Scientist: The target is a bacterial BLUF domain-containing protein, with this sequence: MHHIIYLSLAVKPFTSEQLEKLLAVARRRNTELAITGILFYGNERFLQVLEGEEEAVRAVYASIKRDPRHQNIITYANKPITQRAFTLP

The starting nanobody is: DVQLVESGGGLVQAGGSLGLSCAASGTSGFILIAGWYRQAPGKQREMVATSEIFGQTKYADSAKGRFTISRDNAKNTVYLQMNSLKPEDTAVYYCNYGILNPDTGLRNYWGQGTQVTVSS

Predicted structure:
């Protein structure tokens, strides 16, 4: 079991509709990969926790880092954990 | 170790105002959610107001328009400004912090409570 925690800056402010679309895609992907976590957005910033199998979590984070809709990504954690903290994708 | 210290409770006349604060010490994580809950004698503890890390807030119907939650992230402190107080607001008020530590995960912490008494 592995987690990644990161903060990033949105390139442009997300509207509520844009955020809902982002969340829908993320939840579908995370469910398929057995990834759980949480995503916060505000003040043009994202804070996200991803939990799951190491390869899956690292692959998703690599894709997240390539996403042009945000920048200035800071990784706060990228390491093994003993158990999940979140139940929802 | 995380410790929460509430302050600002007391006795106030109906229609008055009171400000509560709750400071967290010993944390090295992210305060994802901070909030205020209350429990009156013989009743269950209920949510009053919550504030998420990026400023989104939620209020109980009984608090809307009268109470304002705010956060000072630099001081790891959450505040509750209570205006237009009513006798039914009499309760012990508790703060709750959901803290995400990068090393140990998500945990909830409760303060010891501060008494608010509103006299008619």

Colleague: All the structures and binding outcomes here are computed predictions, not measurements.

Scientist: Numbering sequentially along each chain, do the binder substitutions p.Leu100Ile and p.Asp103Ser make association with the target less stable?

Colleague: Yes, predicted stability falls. In the binder's CDR3 loop, Leu100 packs against target Ile5, and Asp103 forms a salt bridge with target Lys79. Serine removes that charge and isoleucine moves a branch nearer the backbone. Either could hurt, and the mutant has no reliable pose. The starting design remains the parent sequence.

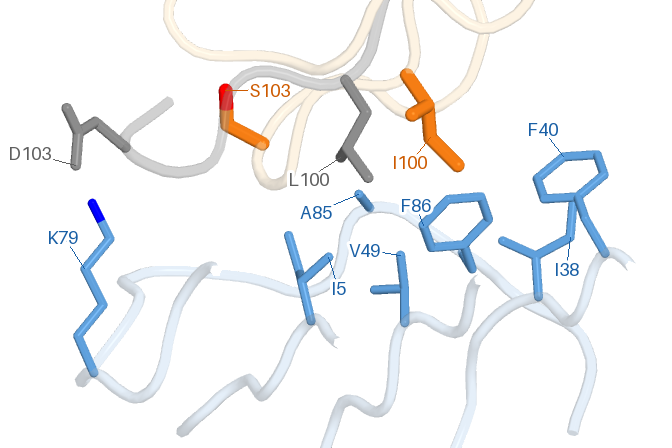
Substitutions p.Leu100Ile and p.Asp103Ser, with old side chains gray, new ones orange, and target residues including Ile5 and Lys79 blue. The close-ups each come from a single predicted structure, whose polar contacts are dashed; some don't hold up in repeat predictions, and the text doesn't count them.

Scientist: What happens to binding when the binder carries p.Leu106Ala?

Colleague: Predicted binding improves greatly, and this becomes the parent sequence. Both leucine and alanine at this CDR3 position rest against target Phe86. A methyl group is enough to keep the contact, so the extra bulk of leucine may have hindered the loop's fit.

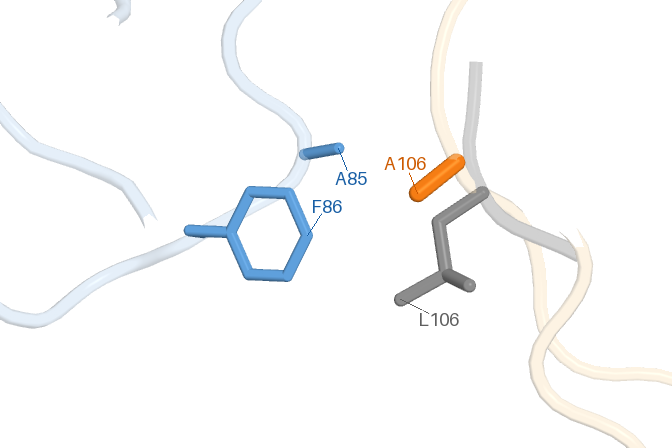
Substitution p.Leu106Ala beside target Ala85 and Phe86.

Scientist: Would p.Leu100Trp make the binder better?

Colleague: Probably not; it looks far worse. Binder Leu100 now touches both Ile5 and Val49 on the target's strands, whereas the mutant cannot be placed with confidence. Tryptophan is also hydrophobic, but its rigid double ring is probably too large for this aliphatic patch.

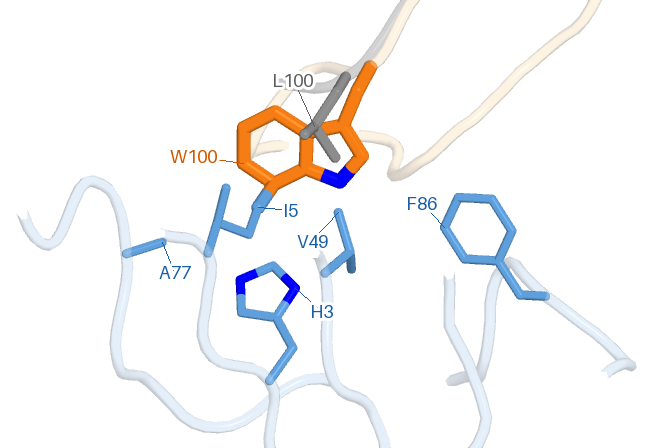
Substitution p.Leu100Trp with target His3, Ile5, Val49, Ala77 and Phe86.

Scientist: Do p.Phe54Val and p.Pro102Asp make the association less stable?

Colleague: Yes, much less stable in the prediction, with no dependable pose. Binder Phe54, in CDR2, lies against target Phe40, Tyr41, Gly42, Arg45, Phe46 and Leu47, while Pro102, in CDR3, makes a backbone hydrogen bond to target His3. Valine probably cannot fill the ring's space, and aspartate may loosen CDR3, but their effects cannot be separated.

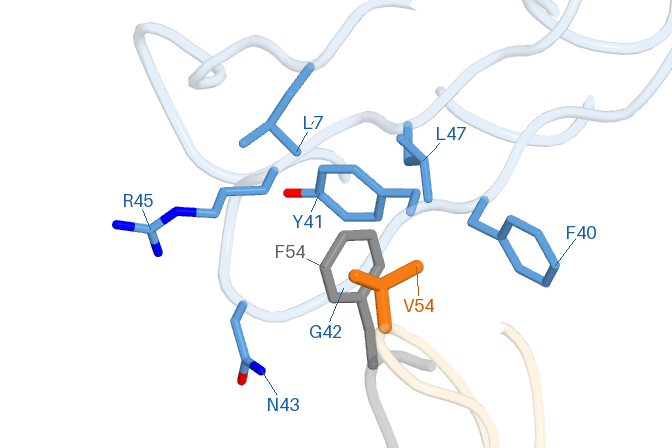
Substitution p.Phe54Val among target residues including Phe40, Tyr41, Arg45 and Leu47.

Scientist: How does binding respond to p.Ile53Leu with p.Phe54Ser?

Colleague: It is predicted to deteriorate sharply, and no convincing complex emerges. In the parent sequence, Ile53 touches target Phe40 beside the broad contact made by binder Phe54. Trading that aromatic ring for a small polar serine seems the likelier cause, though the leucine could contribute.

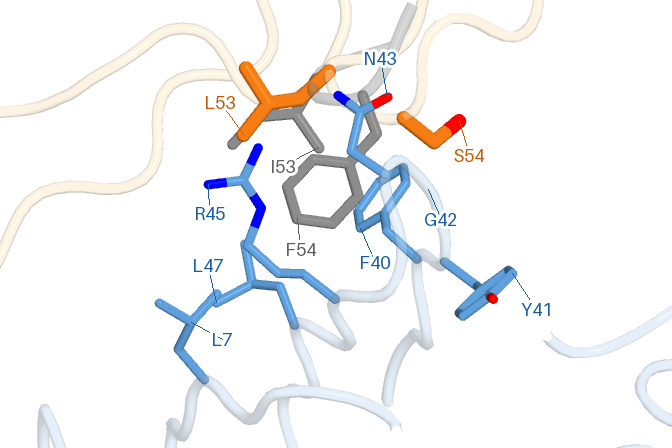
Substitutions p.Ile53Leu and p.Phe54Ser laid onto the parent's pose, near target Phe40, Tyr41, Arg45 and Leu47.

Scientist: Would p.Leu32Phe and p.Leu100Phe improve the binder?

Colleague: Probably not; the mutant looks much worse. Binder Leu32, in CDR1, meets target Phe40, and binder Leu100 meets target Ile5 and Val49. With rings at both positions, the binder's placement becomes uncertain. Crowding is plausible, and would fit the result with tryptophan at position 100.

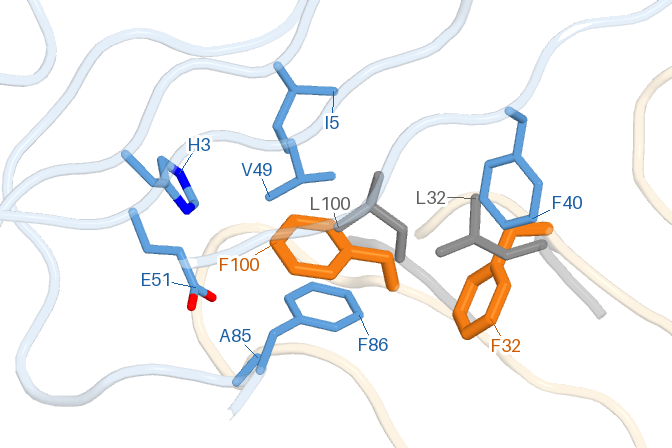
Substitutions p.Leu32Phe and p.Leu100Phe with target residues including Ile5, Phe40 and Val49.

Scientist: Does p.Gln56Glu destabilize the association?

Colleague: Yes, modelled stability drops steeply, leaving no trustworthy pose. Binder Gln56, in CDR2, only grazes target Tyr41, so its contacts don't explain such a loss. Glutamate has nearly the same shape, which suggests that a negative charge, or losing the amide's hydrogen bond donor, is costly here.

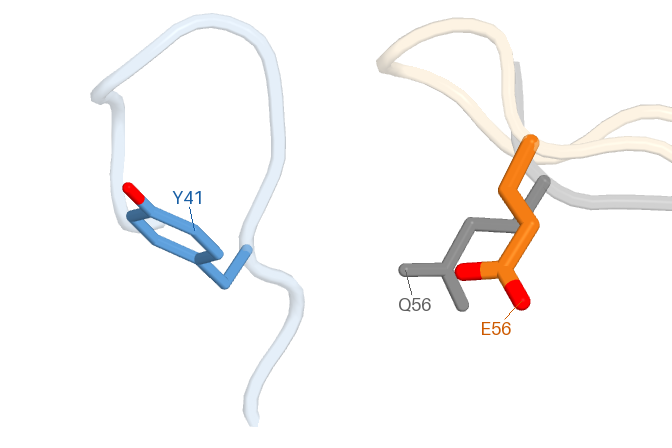
Substitution p.Gln56Glu beside target Tyr41.

Scientist: What happens to binding with p.Phe30Met and p.Gly98Thr?

Colleague: It is expected to improve, and both substitutions enter the parent sequence. In CDR1, Met30 keeps the contacts that phenylalanine made with target Leu47 and Tyr76, and binder Leu32 now reaches Leu47 too. Position 98, in CDR3, has no steady target contact before or after. Flexible methionine may settle in more easily, or threonine may steady the loop; neither can be credited alone.

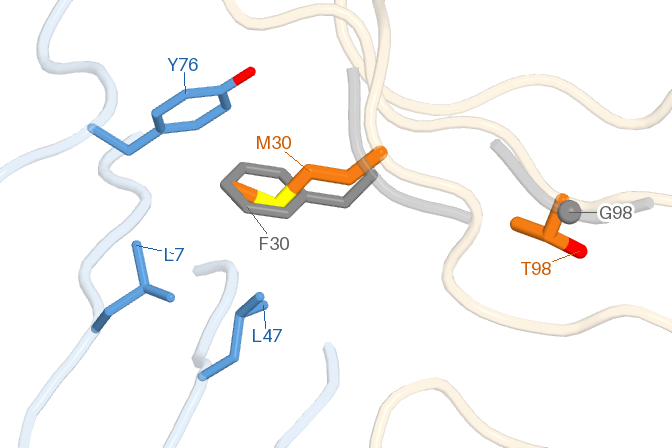
Substitutions p.Phe30Met and p.Gly98Thr with target Leu7, Leu47 and Tyr76.

Scientist: Would p.Met30Tyr and p.Pro102Tyr make a better binder?

Colleague: Probably not; it looks far worse and lacks a well-defined pose. Binder Met30 sits against target Leu47 and Tyr76, while binder Pro102 now touches Tyr76 as well as bonding to target His3. Two bulky tyrosines might crowd that shared surface, and removing proline also frees the CDR3 backbone.

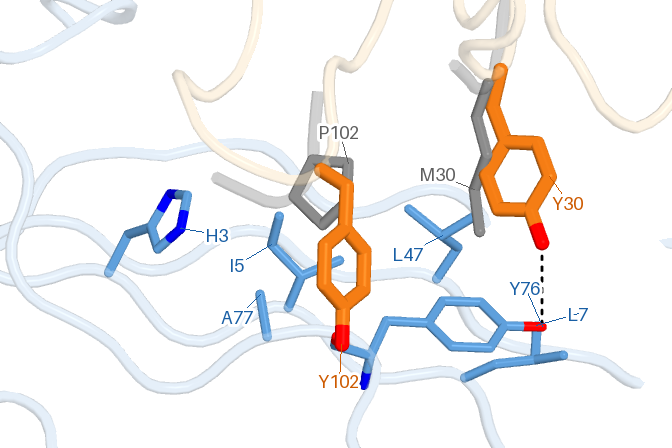
Substitutions p.Met30Tyr and p.Pro102Tyr near target His3, Leu47 and Tyr76.

Scientist: Is the association less stable with p.Ile53Thr and p.Phe54Ile?

Colleague: Yes, it is predicted to be less stable. Binder residue 53 gives up its packing against target Phe40 and only brushes Leu47. Binder Ile54 keeps target Phe40, Tyr41, Gly42 and Arg45 but misses Phe46 and Leu47. A hydrogen bond that the parent's Gln56 now makes to the target's Tyr41 backbone also disappears. Binder Leu100 gains target Tyr76, apparently too little to offset the thinner CDR2 packing.

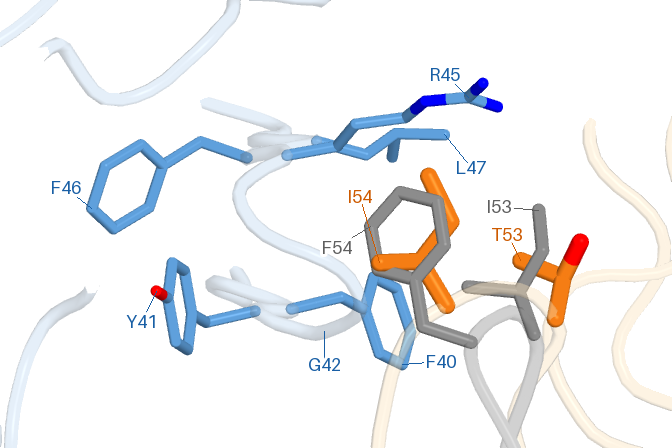
Substitutions p.Ile53Thr and p.Phe54Ile with target Phe40, Tyr41, Gly42, Arg45, Phe46 and Leu47.

Scientist: What does p.Glu52Gly do to binding?

Colleague: Predicted binding weakens. Binder Glu52, in CDR2, leans on target Phe40, which glycine hardly reaches. Although glutamate is charged, its methylene groups can pack against a ring. Glycine removes that surface and may also make the loop more mobile.

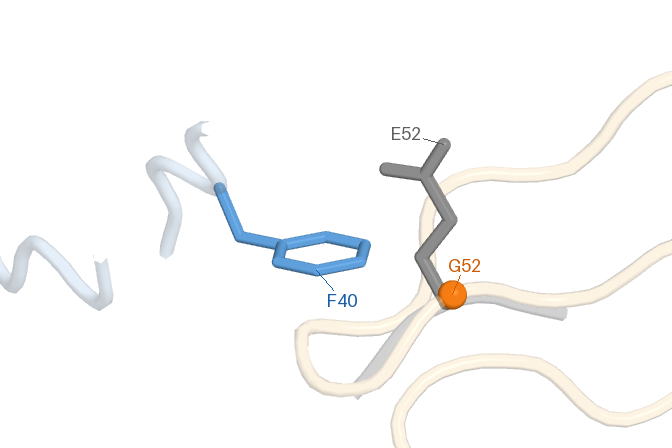
Substitution p.Glu52Gly beside target Phe40.

Scientist: Would the binder be better with p.Asp103Glu and p.Ala106Met?

Colleague: Probably not; it looks much worse. Binder Glu103 keeps the salt bridge to target Lys79 and adds a backbone hydrogen bond to it, while binder Met106 reaches target Ala85 as well as Phe86. However, binder Leu100 loses target Val49, and binder Pro102 loses its bond to target His3. The longer side chains may gain local contacts by displacing the rest of CDR3.

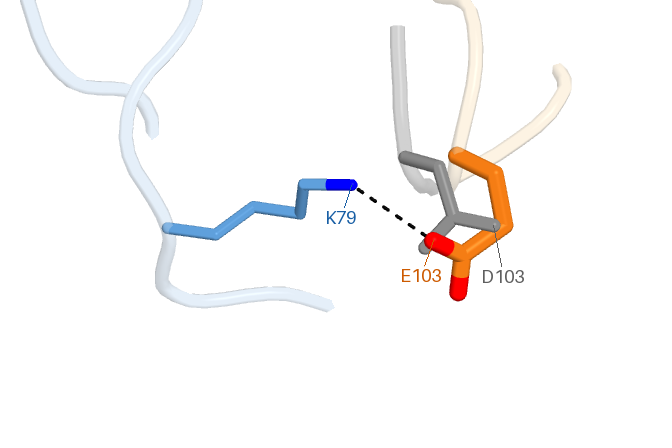
Substitution p.Asp103Glu beside target Lys79.

Scientist: Does p.Ala106Val make the association less stable?

Colleague: Yes, computed stability declines. Valine adds target Ala85 to the existing Phe86 contact, but binder Leu100 again loses target Val49. Here the substitution stands alone, suggesting that even modest bulk at binder position 106 disturbs more valuable packing nearby.

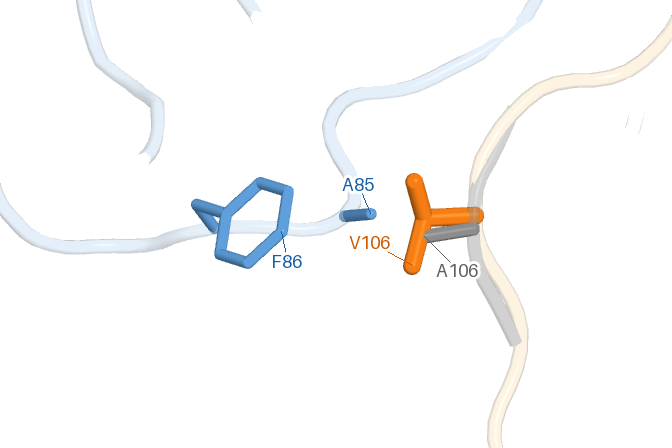
Substitution p.Ala106Val with target Ala85 and Phe86.

Scientist: What happens to binding when the binder carries p.Met30Tyr and p.Ala106Ile?

Colleague: It deteriorates greatly in the prediction. The parent's Met30 packs against target Leu47 and Tyr76, and its Ala106 against target Phe86, but the mutant has no reliable placement. Isoleucine fits the pattern of excess bulk at 106, yet Tyr30 also appears in an earlier poor mutant, so either could be responsible.

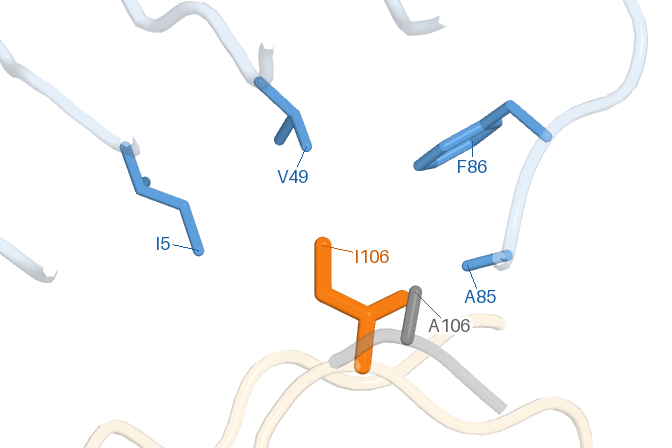
Substitution p.Ala106Ile with target Ile5, Val49, Ala85 and Phe86.

Scientist: Would p.Leu32Ala and p.Ile53Pro make the binder better?

Colleague: Probably, yes, and both join the parent sequence. Binder Ala32 keeps target Phe40 but releases Leu47, while binder Pro53 keeps Phe40 and picks up Leu47. New backbone hydrogen bonds link binder Met30 to target Tyr76 and binder Phe54 to target Asn43, and binder Leu100 also reaches Leu47. Together, a smaller side chain and a stiffer CDR2 may let the loops seat more closely.

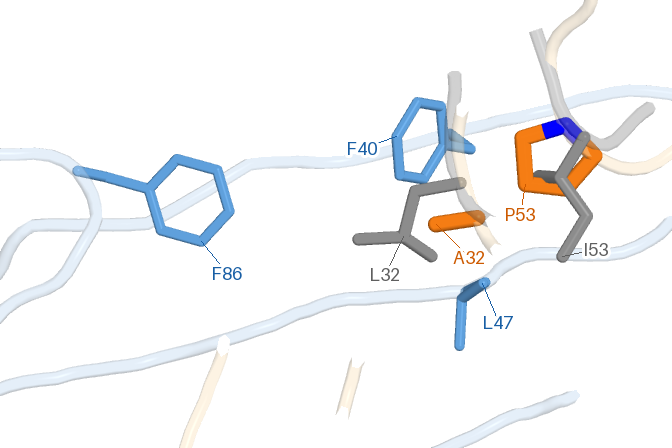
Substitutions p.Leu32Ala and p.Ile53Pro with target Phe40, Leu47 and Phe86.

Scientist: Do p.Leu100Trp and p.Gly105Ala destabilize the association?

Colleague: Yes, the predicted loss is large, and the pose becomes uncertain. Binder Leu100 fits against target Ile5, Leu47 and Val49, while Gly105 in the same loop skims target His3 and Ile81. Tryptophan alone is very damaging in an earlier parent, so it probably suffices here, leaving alanine's effect unknown.

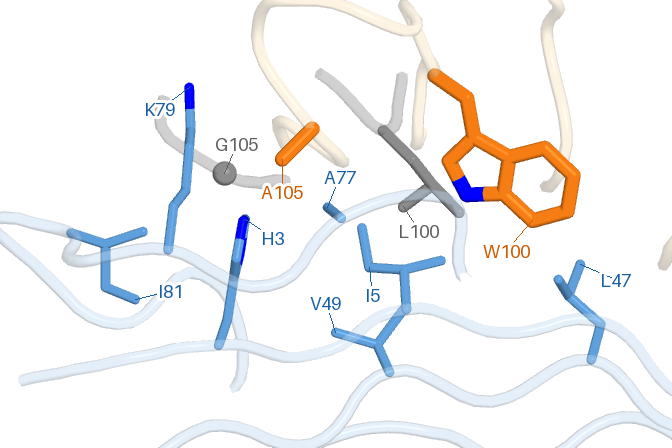
Substitutions p.Leu100Trp and p.Gly105Ala near target His3, Ile5, Leu47, Val49 and Ile81.

Scientist: How does binding change with p.Glu52Gln and p.Phe54Tyr?

Colleague: Modelled binding becomes far weaker. Binder residue 52 moves from target Phe40 to Arg45. Binder Tyr54 abandons the whole phenylalanine site, including the bond to target Asn43, and touches target Ile74 instead. Binder Gln56 also loses its bond to target Tyr41. The site may have no room for an added hydroxyl, although the lost charge at 52 could matter too.

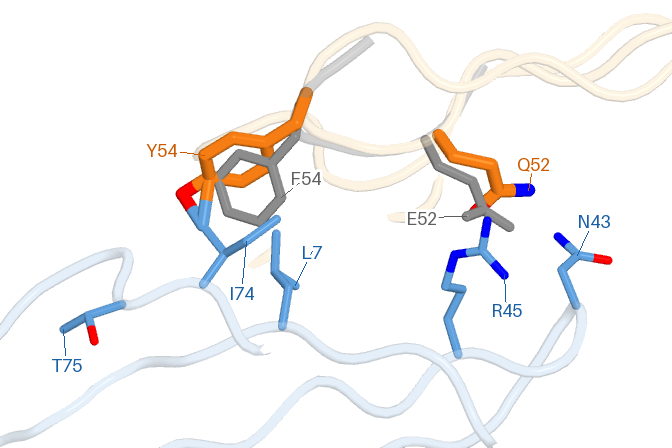
Substitutions p.Glu52Gln and p.Phe54Tyr, with the old binder laid onto the new pose, near target Asn43, Arg45 and Ile74.

Scientist: Would p.Ala106Trp improve the binder?

Colleague: Probably not; it looks far worse. Alanine touches only target Phe86, whereas tryptophan also covers Ile38, Phe40 and Ala85. Meanwhile, binder Ala32 loses target Phe40 and binder Pro102 loses target Ala77. The large ring seems to act as a wedge, making its own contacts at the expense of the overall fit.

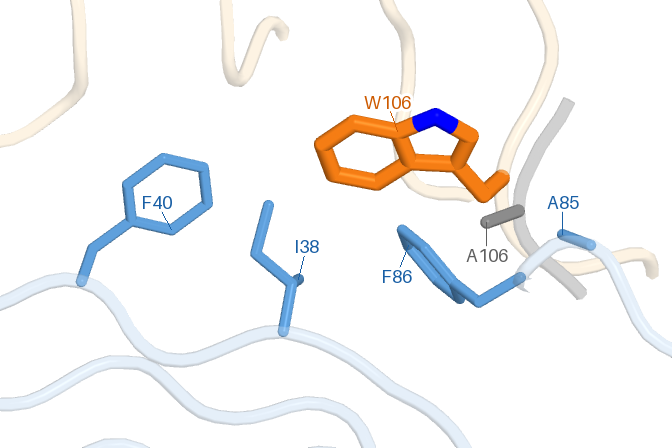
Substitution p.Ala106Trp with target Ile38, Phe40, Ala85 and Phe86.

Scientist: Which design comes out best overall?

Colleague: The one carrying p.Phe30Met, p.Leu32Ala, p.Ile53Pro, p.Gly98Thr and p.Leu106Ala. It has a confidently modelled interface and is predicted to bind far better than the starting nanobody. Its sequence is: DVQLVESGGGLVQAGGSLGLSCAASGTSGMIAIAGWYRQAPGKQREMVATSEPFGQTKYADSAKGRFTISRDNAKNTVYLQMNSLKPEDTAVYYCNYTILNPDTGARNYWGQGTQVTVSS

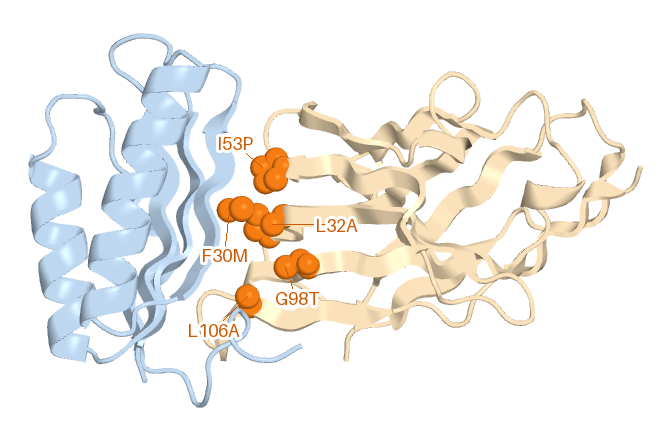
The final complex, with the target pale blue, the binder pale orange, and side chains that differ from the start as orange spheres.

Scientist: So what does this target want from a binder?

Colleague: The predictions favor closely fitted hydrophobic packing across its strands. On the binder, that means phenylalanine at 54 for the patch around target Phe40 and Leu47, leucine at 100 for target Ile5, Leu47 and Val49, and a small alanine at 106 against target Phe86. Binder Ala32, Ile33, Glu52 and Pro53 surround target Phe40, and flexible Met30 meets target Leu47 and Tyr76, though the gains at 30, 32, 53 and 98 all come from paired substitutions.

Polar contacts complete the favored interface: neutral binder Gln56 bonds to the target's Tyr41 backbone, binder Pro102 makes a backbone bond to target His3, and binder Asp103 pairs with target Lys79.

The predictions argue against anything larger than alanine at binder position 106, aromatic rings at 100, glutamate at 56 and glycine at 52. Every mutant replacing Phe54 or Pro102 also fares worse, although each carries a second substitution. Above all, they disfavor enlarging a side chain to gain contacts when doing so costs the packing of its neighbors.